The target is a DUF3892 domain-containing protein from Cellulomonas.

Target sequence: MSIRITHIRLSDGIRDHEHITDVRWTSREDHGEGVSSSAAVVKWIDKEGGRAFVGSNGTEQRVTTVHPAFGTAHLRTCADGSWTDNLLALDEF

The binder is a 125-residue nanobody, starting from: QVQLQESGGGLVQAGGSLRLSCAASGRTISDYVMGWFRKAPGKEREFVAAITAGSGSAYYADSVKGRFAFSRDNAKNTVYLQMNSLKPEDTAVYYCVASDSSLVAYYNPNSWDYWGQGTQVTVSS

Predicted starting complex, target first:
Amino acid sequence: MSIRITHIRLSDGIRDHEHITDVRWTSREDHGEGVSSSAAVVKWIDKEGGRAFVGSNGTEQRVTTVHPAFGTAHLRTCADGSWTDNLLALDEF
Amino acid sequence: QVQLQESGGGLVQAGGSLRLSCAASGRTISDYVMGWFRKAPGKEREFVAAITAGSGSAYYADSVKGRFAFSRDNAKNTVYLQMNSLKPEDTAVYYCVASDSSLVAYYNPNSWDYWGQGTQVTVSS
Repeated sequence: MSIRITHIRLSDGIRDHEHITDVRWTSREDHGEGVSSSAAVVKWIDKEGGRAFVGSNGTEQRVTTVHPAFGTAHLRTCADGSWTDNLLALDEF
Repeated sequence: QVQLQESGGGLVQAGGSLRLSCAASGRTISDYVMGWFRKAPGKEREFVAAITAGSGSAYYADSVKGRFAFSRDNAKNTVYLQMNSLKPEDTAVYYCVASDSSLVAYYNPNSWDYWGQGTQVTVSS
């Protein structure tokens, strides 16, 4: 299964990757909708082979997990081997 | 597989509080995304809250956010739903639910693999 993340929820209104608490998403295969915590998506990608994306046309980017030595595991988009900030550009919900 | 048993339901006046418990058996709940649904007469089953596996972060339906608190006690293999500032609209049978998958479509009842028997909550005006 693969998902497209469409919205983010932020703790304390702080717009950075470690403050994304939840995401709203749609399934790319059957168009089902869901809301999940960022921690759940991290585990789903790492342990269950999940694939997540932001965008839909020529701007689609893969979502990957980041595991800092200090701090909270979180989600980031990636393009051409470099981190990007497309998750932070999403609308809040 | 896991078996889920709810408790703590009852009759309460509007503005009051109740704490629901869901005891799990058969498996350790630390591996499960846990949740609560409710069904009022004449309505479809409604998502109330979810808590992630492990130490758990909680997510709430908008209708209960700020009033309900969902917590997990992995040592007791139990989850709790603290319901505060209860309204007559909260009257329903409350179901504890669980899923094997880390990614759950919270609002979709069919995304949840295991269901408890339900406990009645009645909020009088």

The target site spans a helix bearing A40, K43, W44 and E48, and strands bearing I3, W25 and E33 to S37. Numbering is sequential along each chain, not by an antibody scheme. All structures and binding effects here, however plausible, are computed rather than measured.

## Variant 1: L103→A

Binder L103, in CDR3, rests against target M1, I3, W25 and W44. Compared with the starting design, L103→A produces looser predicted binding. The variant cannot be placed reliably. Alanine probably leaves this hydrophobic patch underfilled.

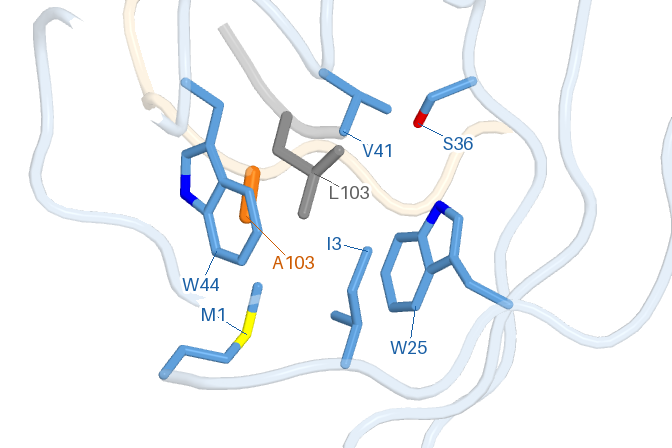
L103→A laid onto the earlier pose, with the old side chain gray, the new one orange, and target residues including I3, W25 and W44 blue. In every panel, a dashed line is a polar contact in that particular model; a bond that most other predictions lack is treated as absent in the text.

## Variant 2: Y106→F

Binder Y106, in CDR3, lies against target V35 and S36. With Y106→F, the binder is predicted to stick about as before. F106 keeps V35 and makes a backbone-to-backbone hydrogen bond with target E33, so the hydroxyl seems dispensable. The mutation is not kept.

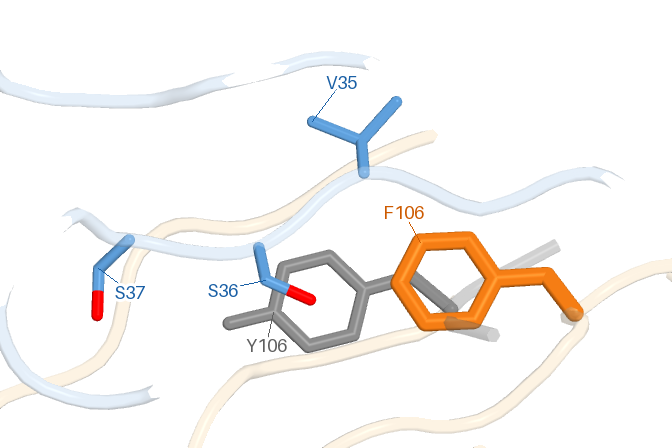
Y106→F beside target V35, S36 and S37.

## Variant 3: T52→R + Y107→H

Binder T52, in CDR2, grazes target S37 and A40, while Y107, in CDR3, contacts target V35. With both mutations in place, the binder is expected to bind worse. No dependable pose emerges. Arginine may crowd the interface, or histidine may cover V35 less well.

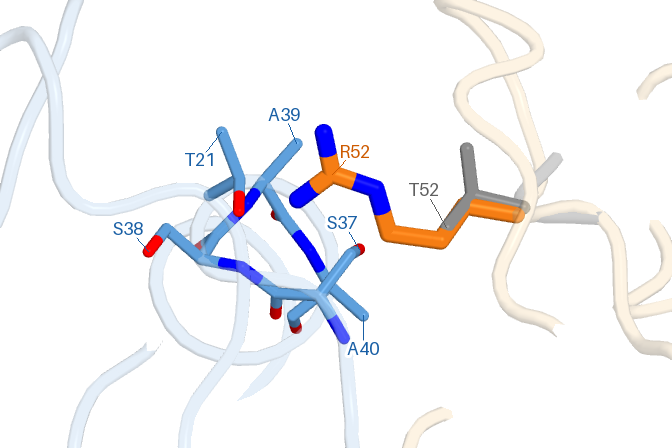
T52→R laid onto the earlier pose, near target T21, S37 and A40.

## Variant 4: V104→D

Binder V104, in CDR3, hydrogen-bonds through its backbone to target S36. V104→D leaves the predicted hold looser than that of the best design so far. The new contacts are uncertain, but a carboxylate may be costly to strip of water so near the hydrophobic patch.

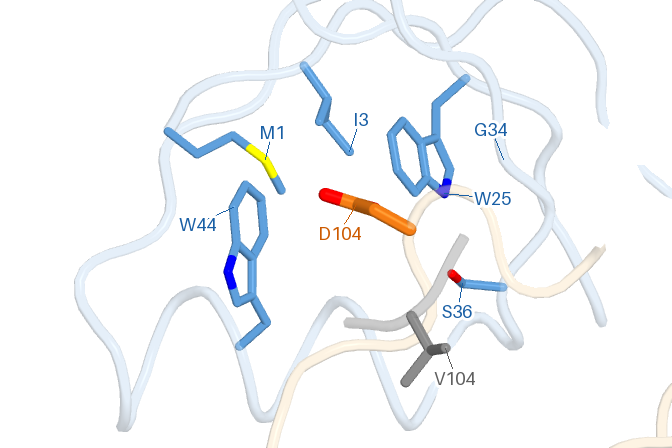
V104→D laid onto the earlier pose, near target W25, G34 and S36.

## Variant 5: L103→Q

This mutation puts an amide where binder L103 meets target M1, I3, W25 and W44. Modeling suggests that L103→Q loosens binding, and yields no trustworthy pose. Glutamine is close to leucine in size, so nonpolar character probably matters here too.

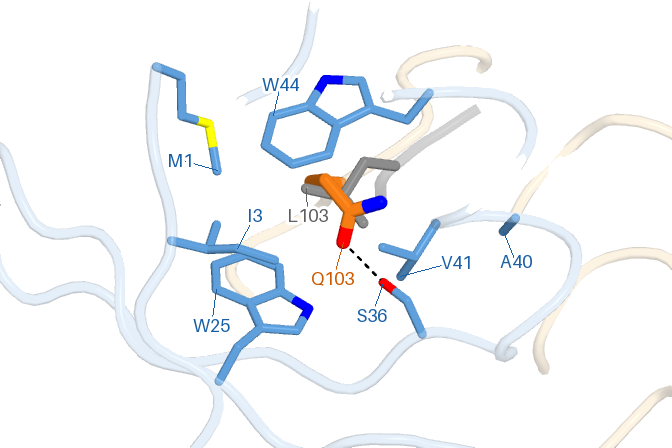
L103→Q among target M1, I3, W25 and W44.

## Variant 6: Y59→K

Binder Y59, in CDR2, leans on target D22, V35 and F93. Compared with the best design so far, Y59→K produces weaker predicted binding. Lysine could in principle pair with D22, but no reliable pose supports that. Its charge may suit V35 and F93 poorly.

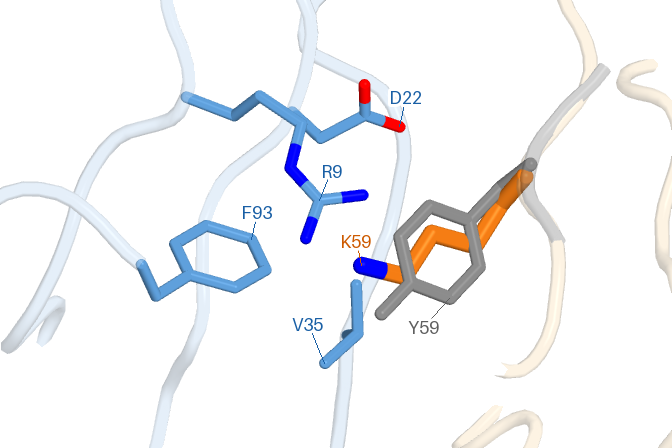
Y59→K laid onto the earlier pose, near target R9, D22, V35 and F93.

## Variant 7: S101→T + L103→I

Binder S101, in CDR3, skims target E48, and L103 occupies the hydrophobic patch. Put simply, the pair leaves the modeled binder sticking about as tightly as before. T101 still only skims E48, while I103 keeps target M1, W25 and W44 and trades I3 for A40 and V41. An aliphatic side chain of leucine's size appears acceptable. Neither mutation is carried forward.

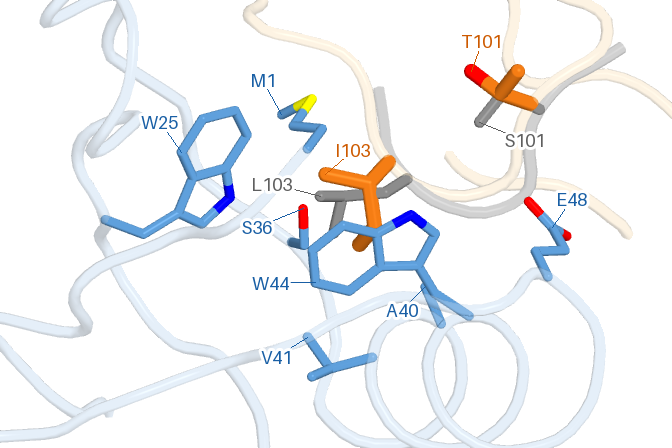
S101→T + L103→I with target W25, V41, W44 and E48.

## Variant 8: L103→F + V104→A

Binder L103 contacts target W25 and W44, and the neighboring V104 backbone bonds to target S36. With these mutations in place, the binder is predicted to bind worse. Its placement is unresolved. The ring may fit the patch poorly, though trimming valine could also contribute.

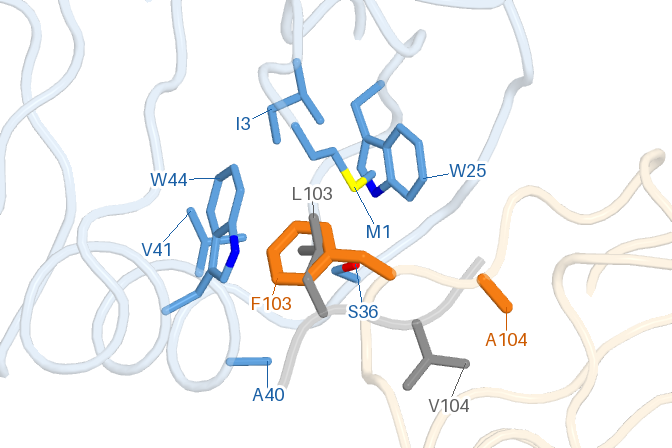
L103→F + V104→A near target I3, W25, S36 and W44.

## Variant 9: Y59→M

Flexible methionine replaces the binder ring that touches target D22, V35 and F93. Y59→M leaves the computed hold about as it was. M59 contacts only V35, suggesting that a nonpolar contact there is enough. The starting design remains the best design so far.

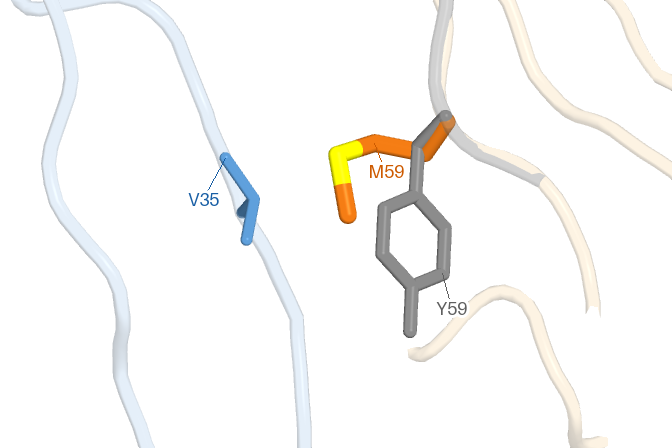
Y59→M beside target V35, with the old binder laid onto the new pose.

## Variant 10: Y59→Q + L103→W

Binder Y59 meets target D22, V35 and F93, while L103 sits in the hydrophobic patch. Modeling suggests that the pair loosens binding. No convincing pose results, and either the amide at 59 or the bulk at 103 could be responsible.

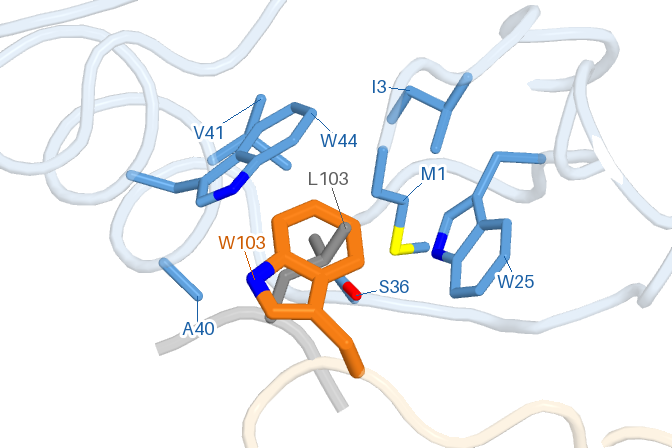
L103→W among target M1, I3, W25 and W44.

## Variant 11: S102→Y + Y106→L

Binder S102, in CDR3, touches target K43 and W44 and hydrogen-bonds to E48, while binder Y106 contacts target V35 and S36. Compared with the best design so far, the pair produces tighter predicted binding, and both mutations are carried forward.

Y102 gives up the hydrogen bonds but spreads over target A40, K43, W44, K47 and E48. L106 lies against target G34 and V35 and bonds backbone to backbone with E33, which binder Y107 now touches. The ring may help by covering the helix, including the lysines' hydrocarbon stems, but this variant cannot separate the two mutations.

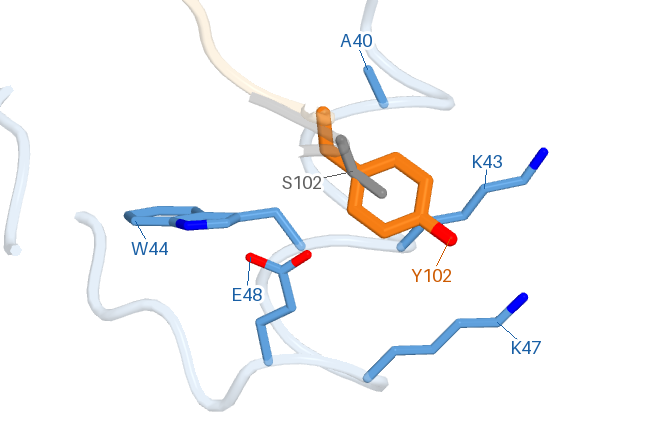
S102→Y with target A40, K43, W44, K47 and E48.

## Variant 12: Y59→V

Binder Y59 now contacts target R9, V35 and F93. Y59→V is predicted to make the binder stick more tightly, and it is kept. V59 touches only V35, but binder S101 and the Y102 backbone gain hydrogen bonds to target E48, and binder L103 reaches target A40. A compact nonpolar residue in CDR2 may let CDR3 settle against the helix.

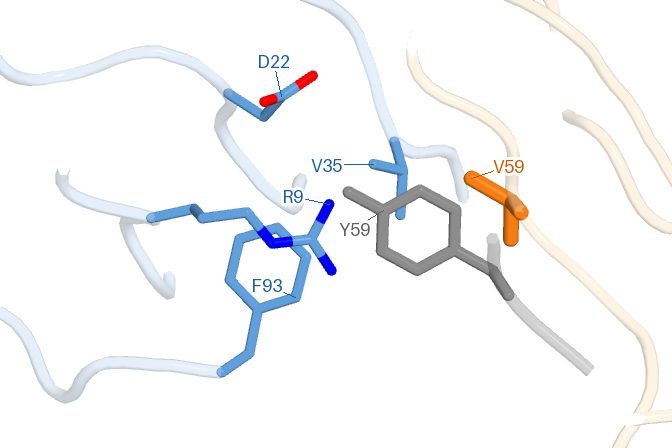
Y59→V near target R9, D22, V35 and F93.

## Variant 13: L103→W

Binder L103 now nestles among target I3, W25, S36, A40, V41 and W44. With L103→W in place, the binder is expected to bind far worse than the best design so far. It finds no reliable position, probably because the indole is too large for this space.

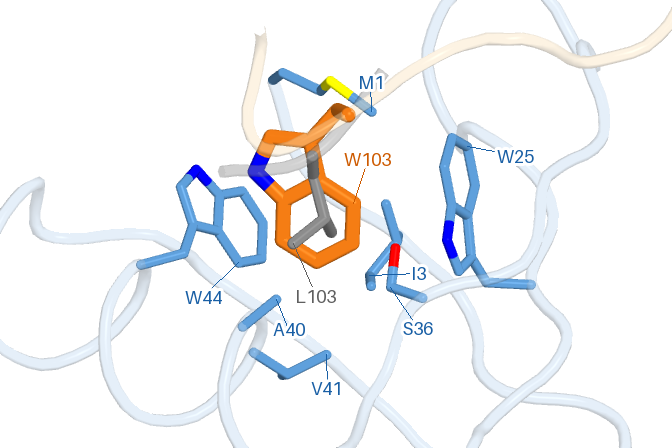
L103→W among target I3, W25, A40, V41 and W44.

## Variant 14: Y102→V + V104→S

Binder Y102 covers the target helix and bonds through its backbone to E48, while binder V104 only brushes target W25, E33 and G34. The pair leaves the predicted hold far looser. The new contacts cannot be assigned. Losing the ring is a plausible cause, although serine at 104 may also alter the loop.

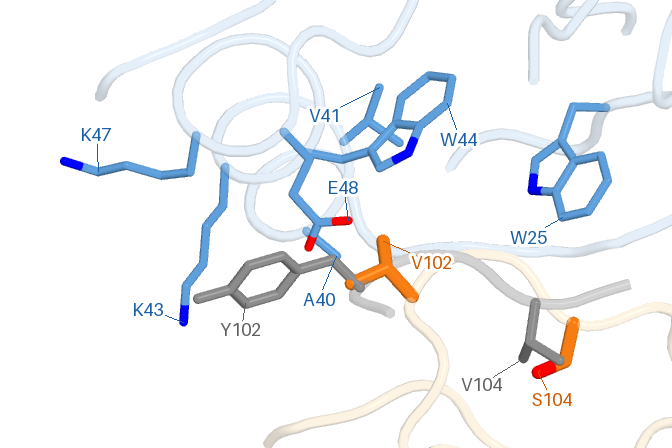
Y102→V + V104→S near target W25, K43, W44 and E48.

## Variant 15: Y102→S

This mutation restores serine where binder Y102 spans target A40, K43, W44, K47 and E48. The modeled complex suggests that Y102→S loosens binding. S102 makes only a hydrogen bond to E48. Binder S101 loses its own bond to E48, and binder L103 loses target S36 and A40. With L106 unchanged, this isolates a benefit from tyrosine, probably its broad coverage of the helix.

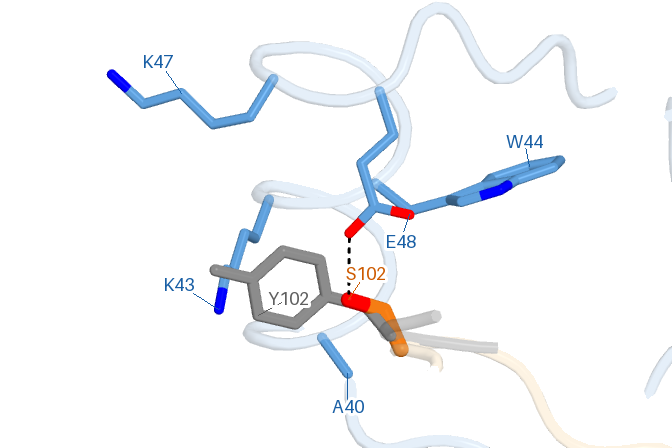
Y102→S with target A40, K43, W44, K47 and E48.

## Variant 16: A105→S

Binder A105, in CDR3, sits against target G32. Compared with the best design so far, A105→S produces tighter predicted binding, and it is carried forward.

S105 only grazes target W25, G32 and E33, so its own contacts do not explain the gain. In CDR2, T52 gains a hydrogen bond to target D22 and contact with V35, and binder S57 bonds to target R9. Meanwhile binder S101 and Y102 lose their bonds to target E48, and Y102 leaves target K47. The binder may be shifting toward the strands.

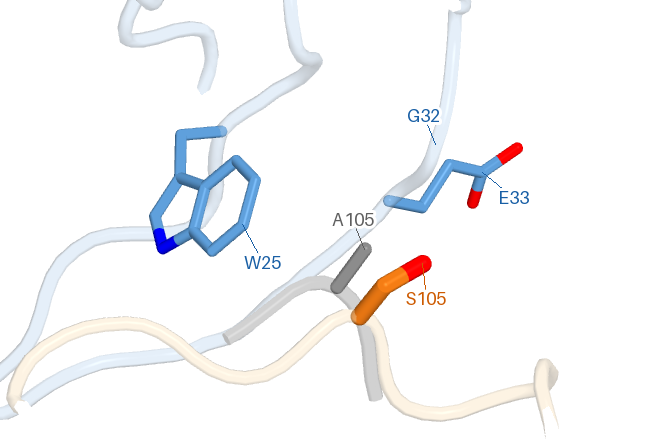
A105→S beside target W25, G32 and E33.

## Variant 17: L103→W

With S105 present, binder L103 contacts target M1, I3, W25 and W44. Put simply, L103→W makes the modeled binder stick far less tightly. Again no credible pose emerges, consistent with too little room for tryptophan.

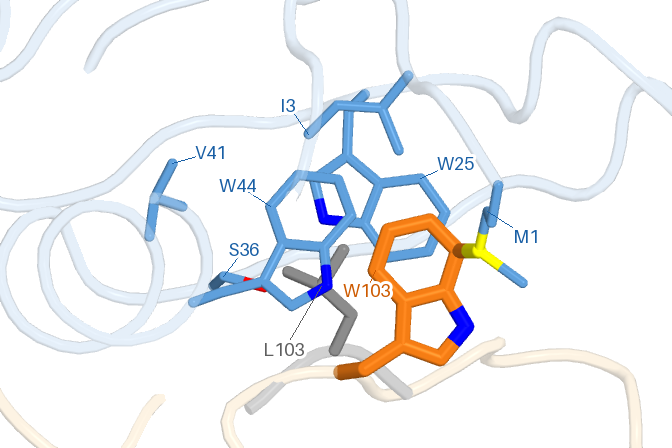
L103→W near target M1, I3, W25 and W44.

## The final design and what the target wants

The best design overall is variant 16, carrying Y59→V + S102→Y + A105→S + Y106→L. It is predicted to bind far better than the start, with moderate confidence in the modeled interface.

Final sequence: QVQLQESGGGLVQAGGSLRLSCAASGRTISDYVMGWFRKAPGKEREFVAAITAGSGSAVYADSVKGRFAFSRDNAKNTVYLQMNSLKPEDTAVYYCVASDSYLVSLYNPNSWDYWGQGTQVTVSS

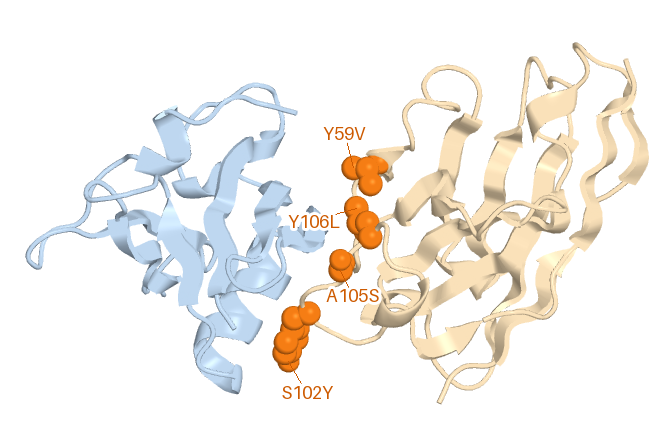
The final complex, with the target pale blue, the binder pale orange, and side chains that differ from the start as orange spheres.

The predictions favor a medium-sized aliphatic residue at binder 103 against target M1, I3, W25 and W44, next to a tyrosine at 102 covering the helix. Along the strands, binder L106 covers target G34 and V35 and pairs its backbone with E33, though leucine's own benefit is never isolated.

They also favor compact, nonpolar valine at binder 59, against target V35 and F93, and serine at 105, which probably acts indirectly. Polar contacts complete the interface, with binder T52 bonding to target D22, and binder S57 and the A58 backbone to target R9.

The predictions argue against shrinking, enlarging or adding polarity to binder 103, returning 102 to serine, and placing lysine at 59 or aspartate at 104.